Side-chain preferences of a nanobody designed against an eL8/eL30/eS12/Gadd45 domain protein

The target is a ribosomal protein eL8/eL30/eS12/Gadd45 domain-containing protein from Lactobacillales.

Target sequence: MEQSKKQLNLLGIATRARKLISGEELTIKAIQRHEAKLVIVATDCSDNTKEKLLNKCTYYKVPFDSSFTSDEISIAIGKSRSICAFTEKGFADSYLKLKGTNNMR

Starting nanobody, numbered sequentially rather than by an antibody scheme: EVQLVESGGGVVQPGGSLRLSCAASGFTFSNYVMSWVRQAPGKGPEWVSRIGLSEGTTYYADSVKGRFTISRDNSKNTLYLQMNSLRPEDTALYYCARWNNILLEYDSSSQGTLVTVSS

This is the structural model for those sequences.
Amino acid sequence: MEQSKKQLNLLGIATRARKLISGEELTIKAIQRHEAKLVIVATDCSDNTKEKLLNKCTYYKVPFDSSFTSDEISIAIGKSRSICAFTEKGFADSYLKLKGTNNMR
Amino acid sequence: EVQLVESGGGVVQPGGSLRLSCAASGFTFSNYVMSWVRQAPGKGPEWVSRIGLSEGTTYYADSVKGRFTISRDNSKNTLYLQMNSLRPEDTALYYCARWNNILLEYDSSSQGTLVTVSS
């Protein structure tokens, strides 16, 4: 899907701009510090990991998305990761706009 | 089409119990945080309980802690609320709601089932 490719490209762009953090521990810290603007968790993460991140996102009111596999995320950001987060609202908003277009009613 | 259909409401005496069910269809139930919300006559909605993607993570409003238990069965696409030690102030329309993790809001809800607690 073309919107999906654009979303993955945004992960890469944000990584190069140093506006994306990755890894479970760093992402949880960023959520707790109100630095994470959108959290992305791979579809193939364990249920326990997804729930841990989702619970933190729900409590701290951070958007949470699980649409891509660990391989897709890893290729997009250039390192092996299953969890990442945008730290700038502009990138997060652009990503969500692409997803909202996919969800148009 | 997203559908949430609840059942199990009725009239019960103080101290009694009821179990509410909410059947989900039209979406991948196991991917969504779910809640029970109630609305007493003449009042605004009050959040009652929330459950994560599995049964291991639950949250309750202070007014119902120790008396109500939220659970889910992802194989049956069904959300539950076990209500024990019911009080007259628990009288309300109870509905289930699906949490949207992107919009940070409930984006679908059932129509509600009436629970009346009275002598």

All structures and changes in binding described here are computed predictions, not laboratory measurements.

The first mutant of the binder, N101→L, is predicted to diminish binding. In the starting design, N101 rests against target L54 and F64, and its backbone forms a hydrogen bond with that of F64. With leucine the nanobody cannot be placed reliably, so what becomes of these contacts is unknown. The starting design remains the current lead.

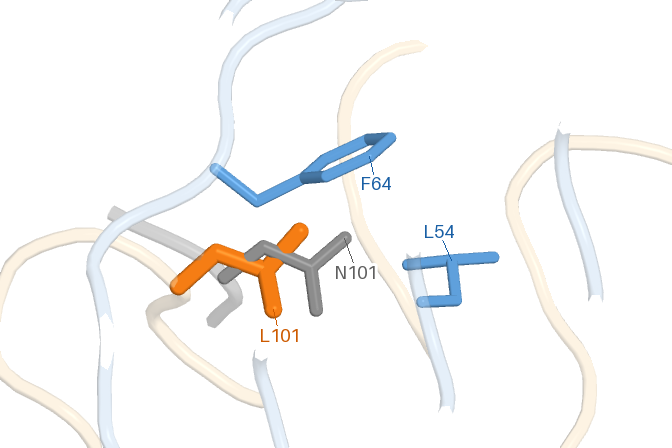
Binder mutation N101→L beside target L54 and F64, with the old side chain in gray, the new one in orange and target residues in blue. Only one of the repeated predictions is pictured each time, with dashes for its possible hydrogen bonds; only those that persist from model to model count as bonds in the text.

With L53→H, the modelled interaction gets weaker. The leucine lies against target E51 and L54 and hydrogen-bonds to E51 through its backbone. The histidine mutant has no dependable binding geometry, although one possibility is that a polar ring is a poor neighbor for target L54.

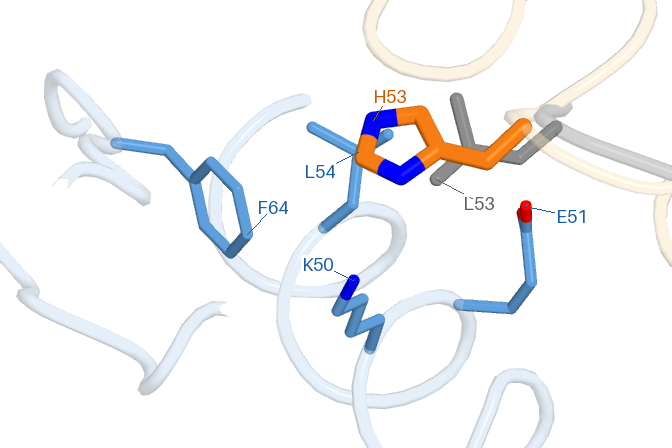
Binder mutation L53→H with target K50, E51, L54 and F64.

R50→L is computed to be unfavorable. Binder R50 only grazes target T58, and the position of the mutant on the target is uncertain, so the contacts do not explain the loss.

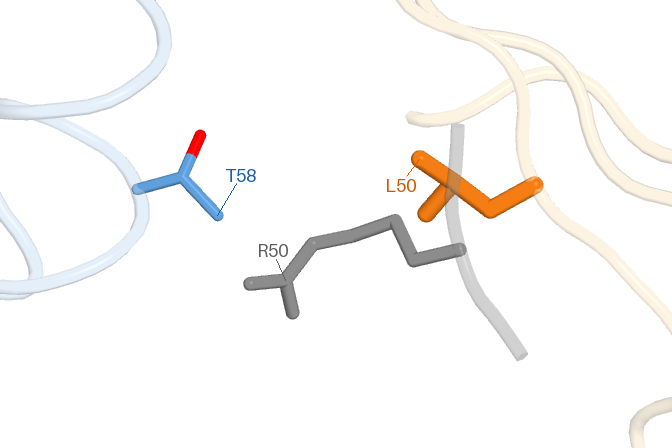
Binder mutation R50→L next to target T58.

The mutation V33→Y is predicted to diminish binding. Valine makes a nonpolar contact with target L54. Tyrosine adds both bulk and a hydroxyl group, but without a trustworthy model of the complex their effects cannot be told apart.

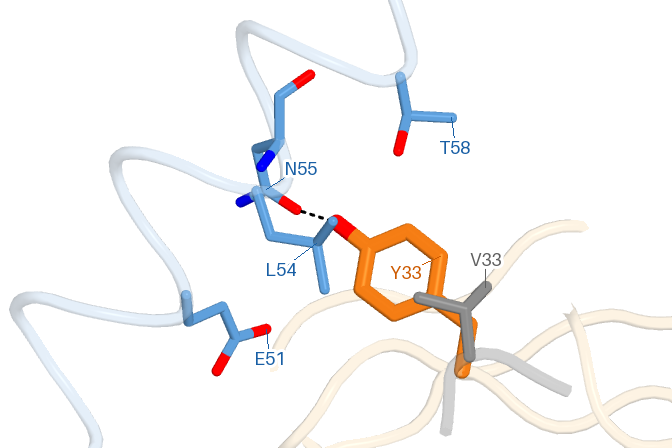
Binder mutation V33→Y with target E51, L54, N55 and T58.

N101→V makes the modelled interaction weaker. As with leucine, no reliable arrangement emerges to show whether the contacts with target L54 and F64 survive. Making this side chain hydrophobic is evidently not enough, even though both of those neighbors are nonpolar.

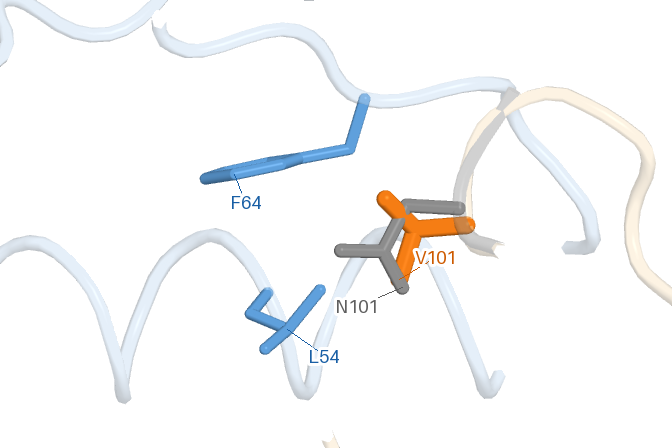
Binder mutation N101→V beside target L54 and F64.

L53→F is predicted to boost binding. The phenylalanine keeps the contact with target L54 and reaches K50, while the leucine's contacts with E51, including the backbone hydrogen bond, are absent from this model. A broad nonpolar ring plausibly suits the surface formed by L54 and the aliphatic stem of K50. This mutant becomes the current lead.

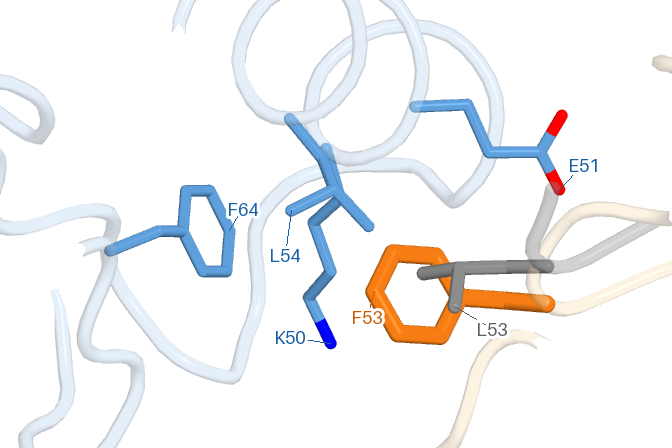
Binder mutation L53→F with target K50, E51, L54 and F64.

On this background, R50→Q is computed to be unfavorable. The arginine now makes only a glancing contact with target N55, and the glutamine mutant cannot be positioned with confidence. Both a nonpolar and a polar replacement thus fall short of R50, for reasons its contacts do not reveal.

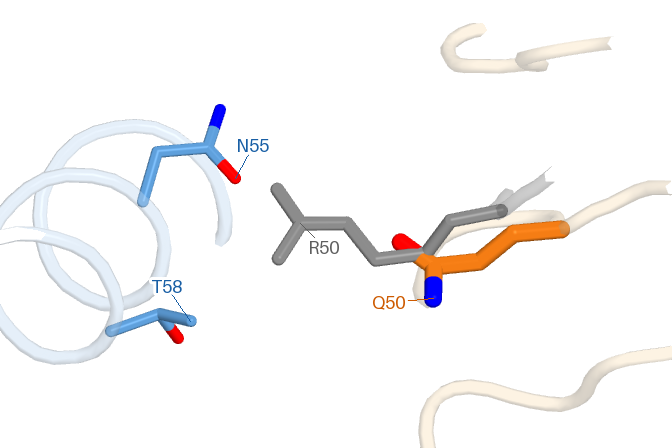
Binder mutation R50→Q near target N55 and T58.

In the double mutant N101→P/I102→N, the modelled interaction gets stronger. Proline preserves the contacts with target L54 and F64 and the backbone hydrogen bond to F64. Binder N102 lies against target L96 and K99, as the isoleucine did, but also hydrogen-bonds to the backbone of F64 through both its main chain and its side chain, and to D65. Proline may stiffen the loop while asparagine ties it to the target, although this comparison cannot divide the credit. Both mutations join F53 in the current lead.

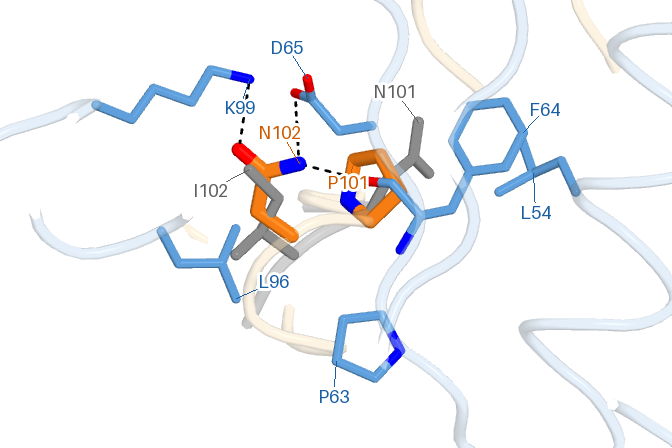
Binder mutations N101→P/I102→N with target L54, P63, F64, D65, L96 and K99.

P101→Q/L104→F is predicted to diminish binding sharply. In the current lead, P101 sits against target L54 and F64, and L104 lies along target K61, V62 and P63. The mutant alters both sites and yields no credible placement, so the loss cannot be assigned to either mutation.

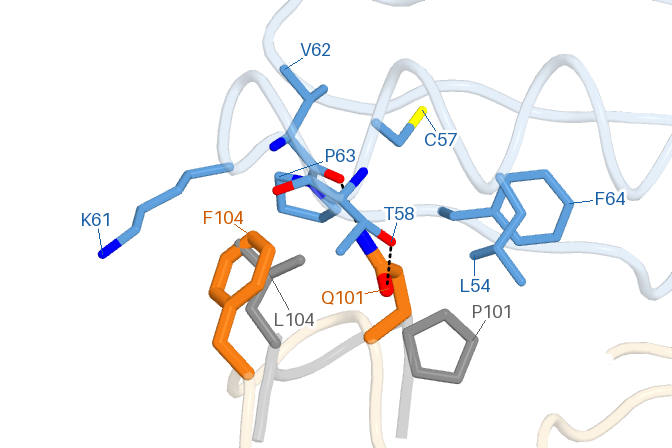
Binder mutations P101→Q/L104→F with target L54, T58, K61, V62, P63 and F64.

The modelled interaction gets weaker with G52→Q. Glycine merely brushes target E51, whereas glutamine rests against it and forms a hydrogen bond with N55. These added contacts do not account for the result; the binder loop may need the small size or backbone freedom of glycine.

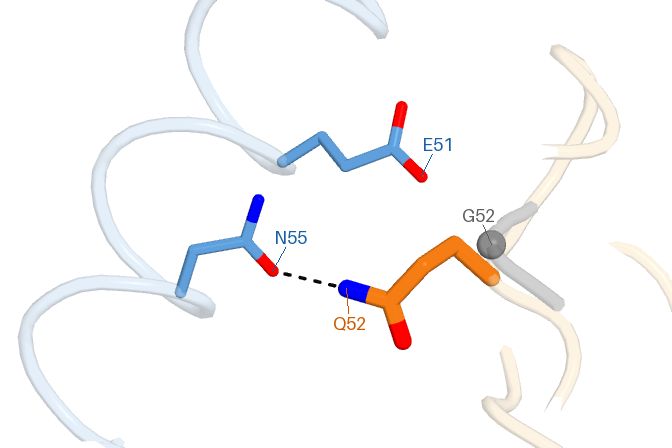
Binder mutation G52→Q beside target E51 and N55.

P101→Q alone is computed to be strongly unfavorable. Glutamine retains the backbone hydrogen bond and the contact with target F64 but no longer reaches L54. This mutation is therefore sufficient for a large predicted loss, which leaves the effect of the earlier L104→F unresolved.

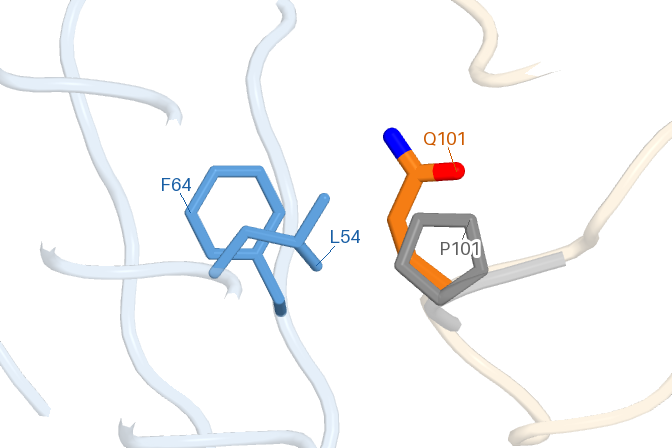
Binder mutation P101→Q with target L54 and F64.

The reversion P101→N makes the modelled interaction much weaker. The proline's defined contacts with target L54 and F64 give way to an uncertain placement. Because binder N102 is still present, this mutant shows that I102→N does not deliver the earlier gain without the proline.

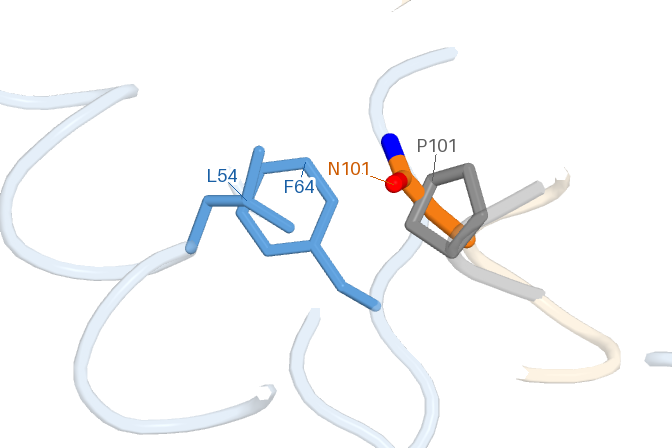
Binder mutation P101→N next to target L54 and F64.

P101→Y is predicted to diminish binding greatly. Tyrosine keeps the proline's contacts and adds one with target D65, yet the neighboring binder N102 loses its main-chain hydrogen bond to target F64. Taken together, the variants at position 101 suggest that proline's constraint on the shape of the loop matters more than the reach of the side chain.

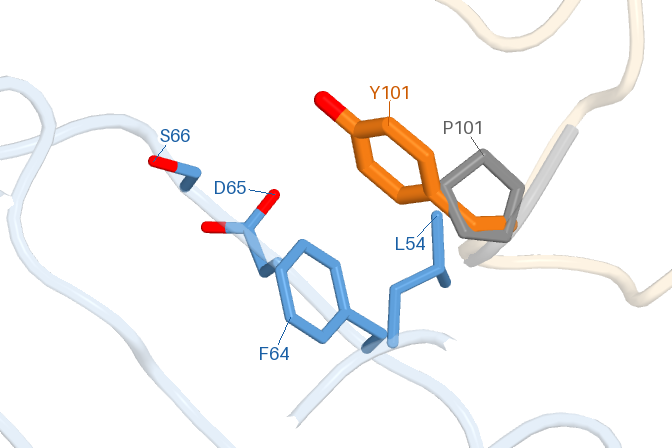
Binder mutation P101→Y with target L54, F64, D65 and S66.

L104→V is computed to be unfavorable. Valine still touches target K61 and P63 but loses V62, and a new contact between binder Y59 and target N55 does not compensate. The longer leucine probably fits this target loop more fully.

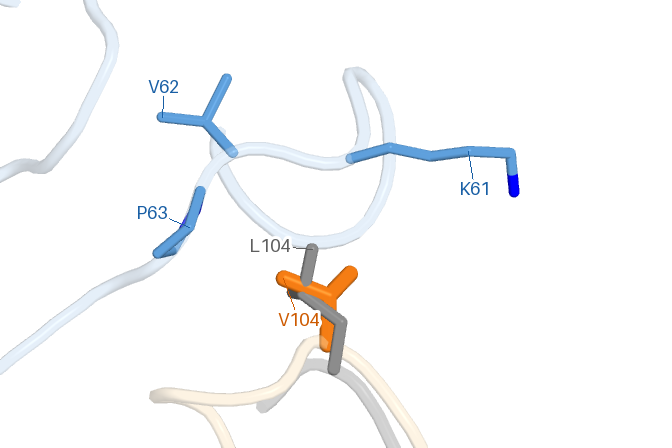
Binder mutation L104→V along target K61, V62 and P63.

With F53→Y, the modelled interaction gets far weaker. Tyrosine meets target K50, E51 and L54, just as phenylalanine does in the current lead, but binder N102 loses its main-chain hydrogen bond to target F64. The local contacts offer no explanation. In view of the histidine result, a polar group may be poorly tolerated here and may shift how the nanobody sits.

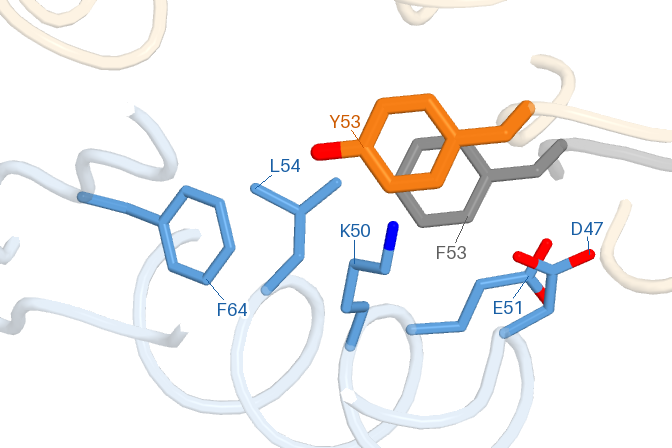
Binder mutation F53→Y with target D47, K50, E51, L54 and F64.

V33→W is predicted to boost binding substantially. Valine by now only skims target L54, whereas tryptophan spreads across E51, L54, N55 and T58 and donates a hydrogen bond to E51. Binder T57 gives up its own hydrogen bond to E51. The indole appears to cover this helix face while placing its NH near the carboxylate, a geometry that tyrosine may not match, although that residue was tried on a different background. The mutant becomes the current lead.

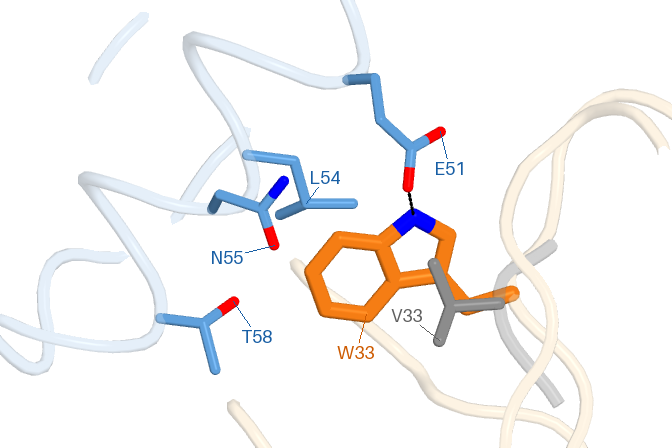
Binder mutation V33→W with target E51, L54, N55 and T58.

T57→Y/N102→K is computed to be unfavorable. Tyrosine keeps the threonine's contact with target E51 and adds a hydrogen bond to N48. Lysine forms a salt bridge with target D65 and still touches L96, but loses the contact with K99 and the asparagine's hydrogen bonds to the F64 backbone. Those bonds may be worth more than the charge pair, though neither mutation is tested alone.

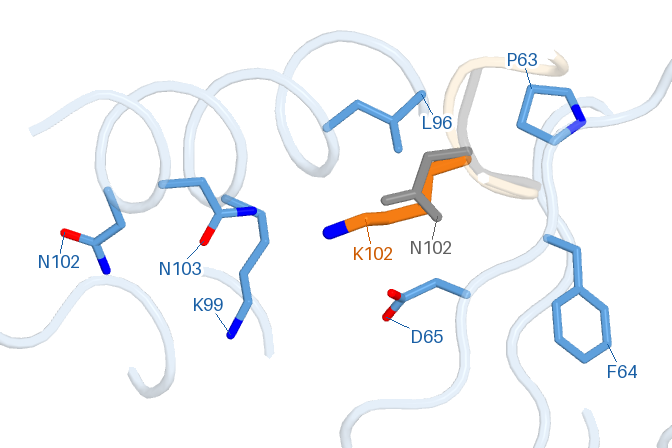
Binder mutation N102→K with target P63, F64, D65, L96 and K99.

For W33→R/L103→Q, the modelled interaction gets much weaker. Arginine forms a salt bridge with target E51, hydrogen-bonds to N55 and touches L54, but lacks the tryptophan's contact with T58. Binder P101 also parts from target L54, and binder N102 loses its main-chain bond to F64. Binder position 103 makes no persistent contact in either form, so removal of the indole is the likelier cause, although an effect of L103→Q on the loop cannot be excluded.

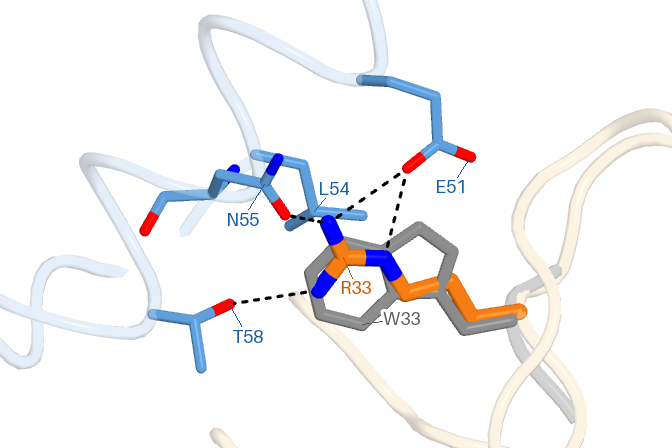
Binder mutation W33→R with target E51, L54, N55 and T58.

The best design overall carries V33→W/L53→F/N101→P/I102→N. It is predicted to bind far better than the starting nanobody, and its interface is modelled with confidence.

Final sequence: EVQLVESGGGVVQPGGSLRLSCAASGFTFSNYWMSWVRQAPGKGPEWVSRIGFSEGTTYYADSVKGRFTISRDNSKNTLYLQMNSLRPEDTALYYCARWNPNLLEYDSSSQGTLVTVSS

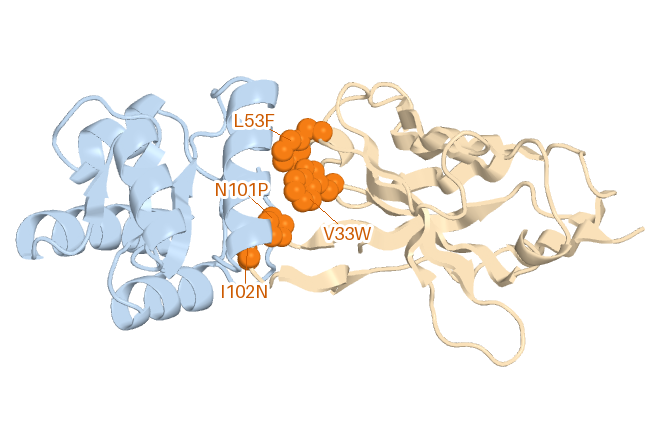
The final complex, with the target in pale blue, the binder in pale orange and the side chains that differ from the start as orange spheres.

The predictions favor a binder that engages two neighboring surfaces of this target. On the helix face running from target K50 to T58, they favor tryptophan at binder position 33, which combines broad coverage with a hydrogen bond to E51, and the nonpolar ring of phenylalanine at position 53. On the target loop from K61 to D65, they favor proline at binder position 101 followed by asparagine at 102, both hydrogen-bonded to the F64 backbone, with leucine at 104 lying along K61, V62 and P63. In the final model, binder Y32 and R98 add hydrogen bonds to target M104 and N103, respectively, though their importance is untested.

The same predictions argue against polar rings at binder position 53, replacing the proline at 101, shortening L104, and altering R50 or G52, even though these last two made little contact with the target when tested. Additional contacts are no guarantee of improvement, and both double mutants that introduce a salt bridge fare worse. What the models favor is close aromatic coverage of the target helix together with intact backbone pairing at target F64.